Side-chain swaps in a minibinder against a Clostridium phosphatase

The target was a protein serine/threonine phosphatase from Clostridium.

Target sequence: MMVFMLSDVGNTREINEDFVCHYEDDRIRIYVIADGMGGHNAGDVAAKLASEAVVSYVKEAADITDPIYLLQSAFKFANDEVFNASVSSEKLNGMGTTLTVVFIYREVIHVGHVGDSSCFAIKGEKIKKITKDHSFVQYLIDTGSITKEQAKSHPRKNLITRAIGTKEELIVDTYQLPISLAEYIVLSTDGLTNYIDEEEICDLVVNNSIEDACTQMINISKERGGKDNITVLIVGGMS

Starting binder: MSEAQRMSKNLIQFLREEGEDDLLREMEEGVAEARGPDSLIRILHDVIYDPGAVDLVIKFFAQNGFDLYLKH

Computed backbone of the complex, before any changes:
Amino acid sequence: MMVFMLSDVGNTREINEDFVCHYEDDRIRIYVIADGMGGHNAGDVAAKLASEAVVSYVKEAADITDPIYLLQSAFKFANDEVFNASVSSEKLNGMGTTLTVVFIYREVIHVGHVGDSSCFAIKGEKIKKITKDHSFVQYLIDTGSITKEQAKSHPRKNLITRAIGTKEELIVDTYQLPISLAEYIVLSTDGLTNYIDEEEICDLVVNNSIEDACTQMINISKERGGKDNITVLIVGGMS
Amino acid sequence: MSEAQRMSKNLIQFLREEGEDDLLREMEEGVAEARGPDSLIRILHDVIYDPGAVDLVIKFFAQNGFDLYLKH
């Protein structure tokens, strides 16, 4: 099993409000990516707090009988932590984050997802986006107002429909797949996927080491604009 | 009534209440020319694309029970 991750502030932003982490032991493997939002460093607080809350919650579970329920409970705990922090401090008011978590337990990959960060599964030379964006442009696609092609350049790409910590209520999307269906998992914030499509991600991952693939994706994103924070995590050797 | 027709009627009423005379006129002219739900969706799309309308978009959807959050 191999894991590598990189996070870069990009060409334009002064602060990196993305967060990425992982944890592995003999029971569980957890991979987390978050895209924080909020002024004056509040977004980086939200991203880190949510990510660490999920990891801590899952690590402390003594007996895992329902991995999806555990993951949903971890997301609820993370949401409560960020929301309570946001309303207890004026400088953190309005903070929130996306959160995408890959939780591997026994032979099943479980994904929890809030926001517009992305999870991809790669097997052979094929890639599939596991997560569906909680974004305004995705809402417009779903209602037939725009096409997927029109969404790529939409001026409202930065509006999301769900975030961790913005309110007490939370709806979490969950996904499951057998570990045998993925040779690689890729987690990314939109600072990468705004510039690099699925086919290019797949090509970079399957033809390079995971370290070189991450480095190239960061560099390509910066060459093509780099307007946002850019974060990627690749895990390989799944089976 | 379709979701698009309901949303278009709500948007017209919202623009009227906000005093957005130019956007309201464009929306109403588009509806008068519309031949079906796809035309109303296209007109709604054109209002949403207006660069000066992001605060109106957020406000309109919030009043219809649909929260939007701005990332930077």

All structures and changes in binding described here were computed by a model, not measured.

1. The first round combined the binder swaps D46N, F66I and Y69P. Asp46 had no stable partner, while Phe66 lay against target Tyr139 and Thr161. Tyr69 touched target Met37, Ile160, Thr161, Arg162 and Thr166, hydrogen-bonding to Thr166 and, backbone to backbone, to Ile160. The combination was predicted to weaken binding, so the starting design remained the baseline. The variant could not be placed reliably. Proline lacks an amide hydrogen and may have disrupted the backbone pairing, though its effect was not isolated.

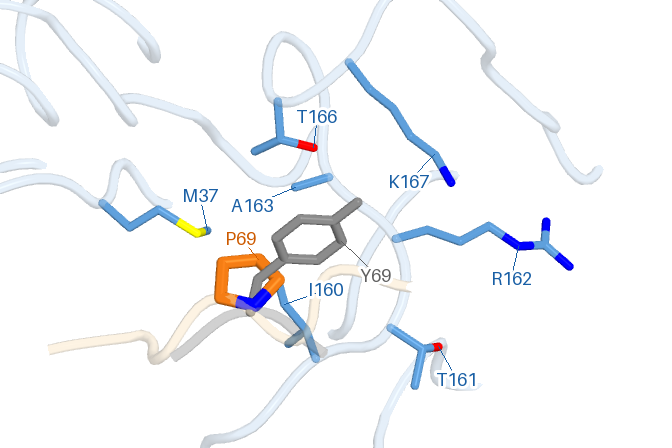
Y69P near target Met37, Ile160 and Thr166, with the old side chain gray, the new one orange and target residues blue. Here and below, any dashes link polar atoms that lie close in one sampled model; the discussion ignores those that don't recur across predictions.

2. F66M alone replaced the loop phenylalanine resting on target Tyr139 and Thr161. It outperformed the baseline in silico and was carried forward. Met66 kept both partners, and binder Ile48 gained contact with target Leu140. A flexible nonpolar chain may have fitted this surface better than a rigid ring.

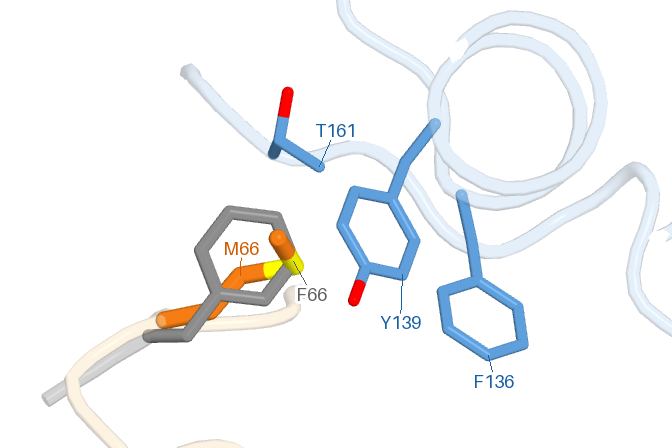
F66M beside target Phe136, Tyr139 and Thr161.

3. H72R changed the binder's terminal residue, whose backbone hydrogen-bonded to target Arg13. Predicted binding was essentially unchanged, and His72 stayed. Arginine made the same bond, which probably depended little on the side chain.

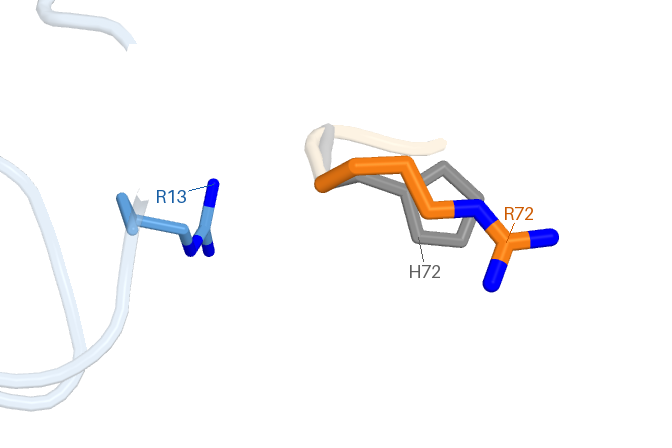
H72R next to target Arg13.

4. This round tried E3Y, L68M and Y69L. Glu3, in the first helix, hydrogen-bonded to target Tyr139, Leu68 touched target Phe136, and Tyr69 covered the target patch around Ile160. The swaps were expected to hurt and were dropped. Tyr3 kept its hydrogen bond and packed against target Tyr139 and Thr143, while Met68 added target Leu159 and Thr161. Leu69 retained the backbone pairing but lost packing with target Ile160, Thr161 and Arg162 and the hydrogen bond to Thr166. Binder Ile48 also left target Leu140. Losing the broad tyrosine ring and its hydroxyl plausibly outweighed the gains.

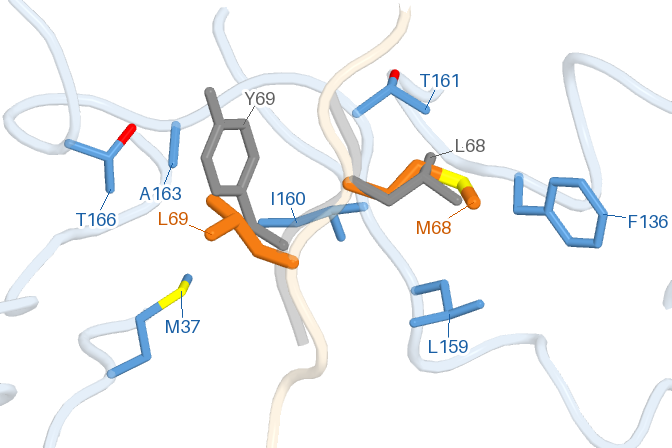
Y69L and L68M among target Met37, Phe136, Leu159, Ile160, Thr161 and Thr166.

5. Next came E3W, Y49K and L68F. Glu3 bonded to target Tyr139, Tyr49 in the third helix leaned on target His154 and Pro155, and Leu68 met target Phe136. Binding was predicted to diminish sharply, and the baseline stood. No dependable arrangement emerged, so crowding by the larger rings and loss of the tyrosine's packing remained only guesses.

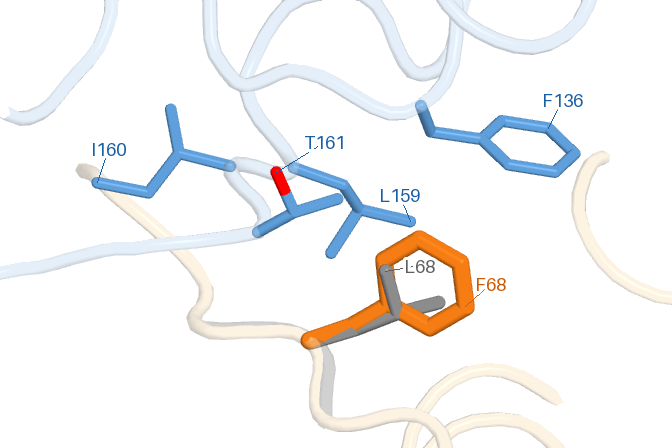
L68F beside target Phe136, Leu159, Ile160 and Thr161.

6. V54A was paired with K71Y. Val54, in the fourth helix, touched target Arg156. Lys71 formed salt bridges with target Asp35, Asp116 and Asp190 and paired with the backbone of Asn158. The variant underperformed in silico and was set aside. Ala54 hardly reached target Arg156, while Tyr71 kept the backbone pairing and hydrogen-bonded to target Asp116 and Asp190. A neutral hydroxyl was probably a poor substitute for a positive charge among clustered carboxylates, although the shorter Ala54 may have contributed.

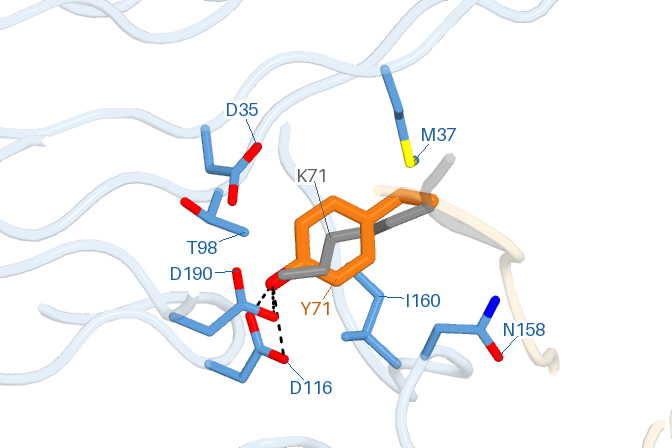
K71Y amid target Asp35, Asp116, Asn158 and Asp190.

7. I48F and F61M altered the third and fourth helices, where Ile48 contacted target Phe136 and Leu140, and Phe61 contacted target Phe136 and Tyr139. The pair was predicted to strengthen binding and entered the baseline. Both positions kept their partners, Phe48 added a backbone hydrogen bond to target Arg156, and binder Leu68 reached target Thr161. Repacking around target Phe136 may explain the gain, but neither swap was tested alone.

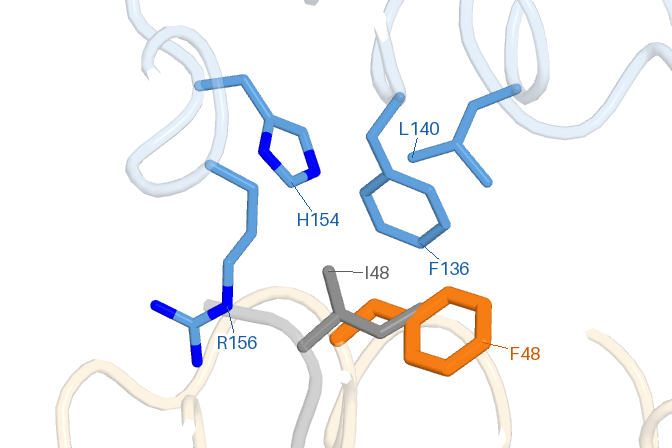
I48F with target Phe136, Leu140, His154 and Arg156.

8. F48I, D50V and G52L came together. Phe48 sat on target Phe136 and Leu140, and both its backbone and that of Asp50 bonded to target Arg156. Gly52, in the same loop as Asp50, had no lasting contact. The result was expected to be a stronger binder and became the baseline. Ile48 disengaged, while the backbones of Val50 and Leu52 bonded to target Arg156. Binder Tyr49 left target His154 and Pro155, binder His45 engaged that histidine, and binder Ile41 met target Ser145. The third helix appeared to have reseated, so the benefit may have come from the overall fit.

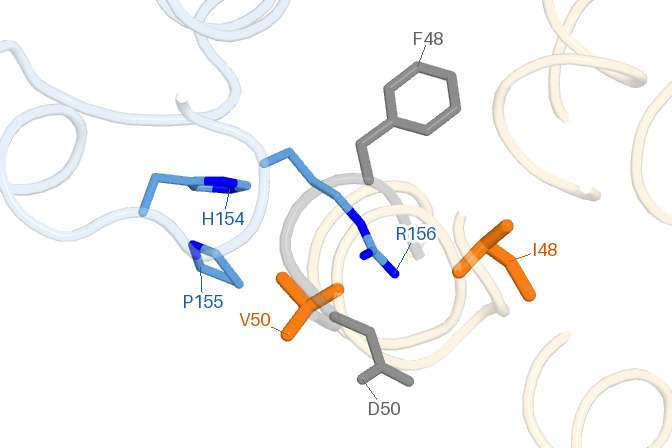
F48I and D50V near target His154, Pro155 and Arg156, with the old binder overlaid on the new pose.

9. The swaps here were I43K, D67E and L70E. Ile43 had no regular partner, Asp67 formed a salt bridge with target Lys167, and Leu70 lay against target Asn158 and Leu159. The set was expected to hurt badly and was discarded. The model found no trustworthy placement. Putting a carboxylate beside nonpolar target Leu159 was one possible cause.

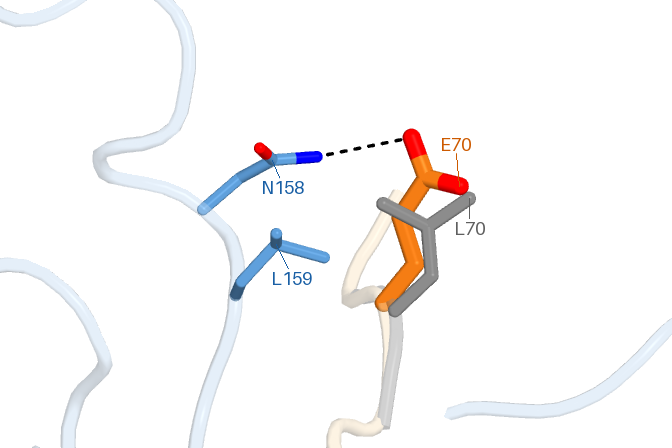
L70E beside target Asn158 and Leu159.

10. D67E by itself lengthened the acidic side chain that paired with target Lys167. It was predicted to weaken binding, so Asp67 was retained. Glu67 still made the salt bridge, though binder His45 stopped packing against target His154. The local contacts did not explain the loss; perhaps the longer, more mobile chain was costlier to hold in place.

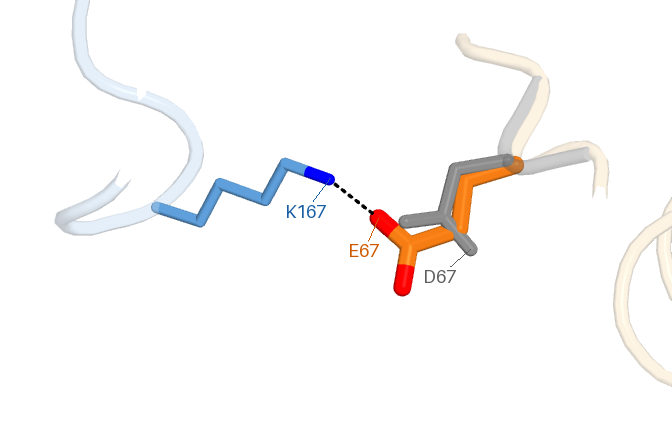
D67E facing target Lys167.

11. D46N, M61F and H72R were tested together. Asp46 lacked a steady contact, Met61 touched target Phe136 and Tyr139, and His72 both packed against and hydrogen-bonded to target Arg13. The variant performed about equally in silico, leaving the baseline unchanged. Asn46 remained unengaged, and Phe61 kept the same partners. Arg72 gained a salt bridge with target Glu17 and a hydrogen bond to target Asn229, but repulsion from nearby target Arg13 may have offset them.

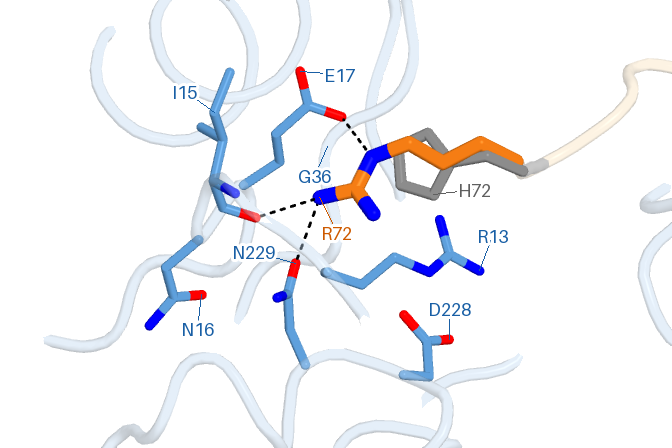
H72R among target Arg13, Glu17 and Asn229.

12. This round joined D46N, P51K and D67E. Asp46 was without a stable partner, Pro51 only grazed target Arg156, and Asp67 paired with target Lys167. Together the swaps were predicted to diminish binding, and none was kept. Contacts at all three positions stayed much the same. D67E, which had already underperformed alone, was the likeliest cause.

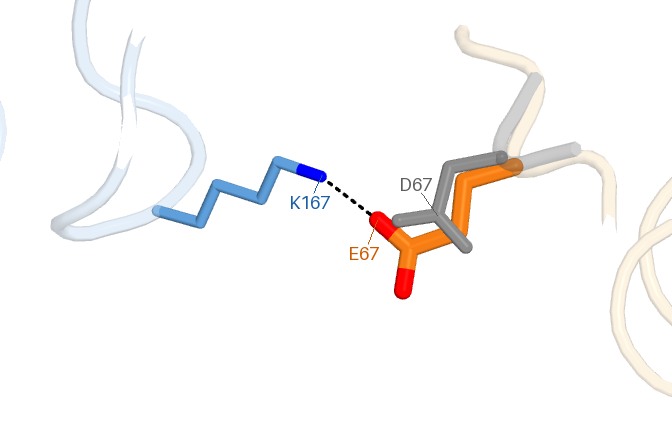
D67E alongside target Lys167.

13. Y49L, P51Q and K71P followed. Tyr49 now rested on target Phe136 and Leu140 and bonded through its backbone to target Arg156, which Pro51 brushed. Lys71 engaged the target's aspartate cluster. The variant was expected to be a far weaker binder and was abandoned. Leu49 kept its contacts and added target His154, and Gln51 remained marginal. Pro71 touched target Met37 and Ile160 but lost the salt bridges and the backbone bond to target Asn158. Those losses probably dominated, although binder Ile41 and His45 also shed contacts.

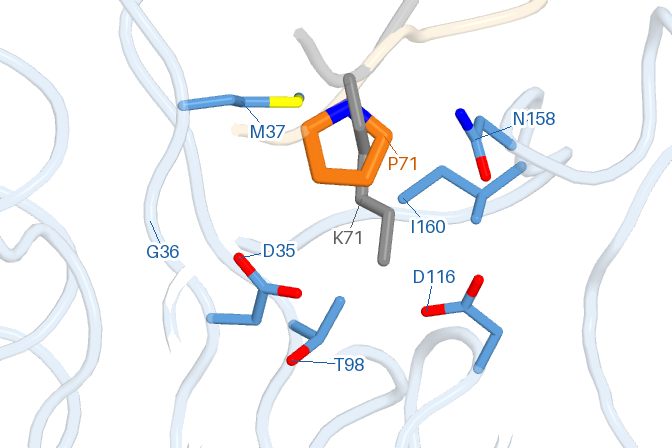
K71P near target Asp35, Met37, Asp116, Asn158 and Ile160.

14. I41L changed a third-helix residue lying against target Ser145. Predicted binding held roughly level, and Ile41 stayed. Leu41 only skimmed target Thr143, Gly144 and Ser145, suggesting that close packing here contributed little.

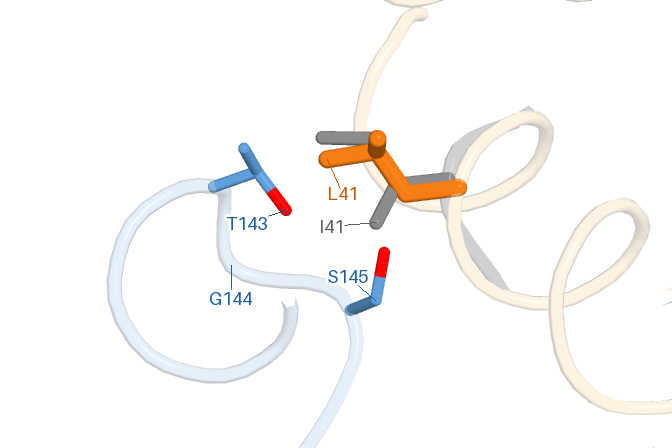
I41L by target Thr143, Gly144 and Ser145.

15. I58E replaced a fourth-helix isoleucine that packed against target Leu159. The swap was predicted to weaken binding greatly and was rejected. No reliable complex was obtained. Burying a charge against leucine would strip away water without offering a compensating partner, which likely explained the result.

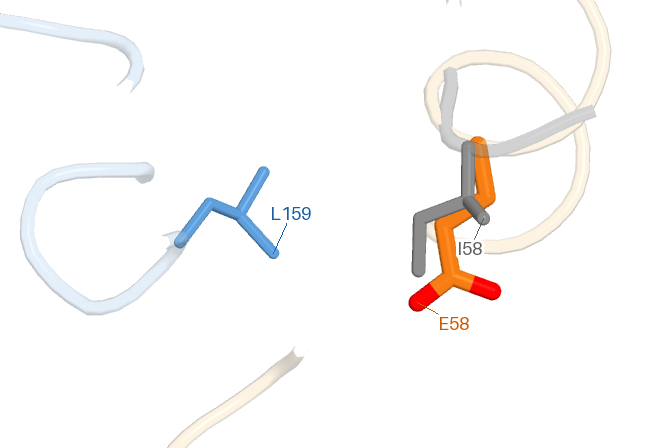
I58E next to target Leu159.

The best design was the baseline from round 8, carrying D50V, G52L, F61M and F66M, with position 48 back to isoleucine. It was predicted to bind far more strongly than the start, through a confidently modelled interface.

Final binder: MSEAQRMSKNLIQFLREEGEDDLLREMEEGVAEARGPDSLIRILHDVIYVPLAVDLVIKFMAQNGMDLYLKH

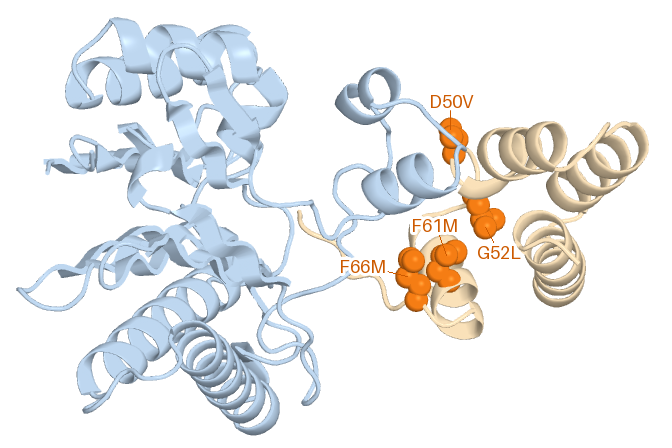
The final complex, with the target pale blue, the binder pale orange and side chains that differ from the start as orange spheres.

The predictions favored a binder whose tail paired its backbone with target Asn158 and Ile160. Along that tail, they preferred a flexible methionine at 66, a short aspartate at 67 for target Lys167, leucines at 68 and 70, a broad tyrosine at 69, and a positive lysine at 71 for target Asp35, Asp116 and Asp190. Of these preferences, only those at 66 and 67 were isolated by single swaps.

On the binder's helices, the favored arrangement put nonpolar Val54 and Ile58 against target Leu159, and Tyr49, Val57 and Met61 around target Phe136. The backbone at binder positions 49, 50 and 52 held target Arg156, while positions 41 and 72 tolerated the alternatives tried. The predictions argued against glutamate at 58 or 67 and, less directly, against charge at 70, proline at 69 or 71, and giving up the ring at 69 or the charge at 71.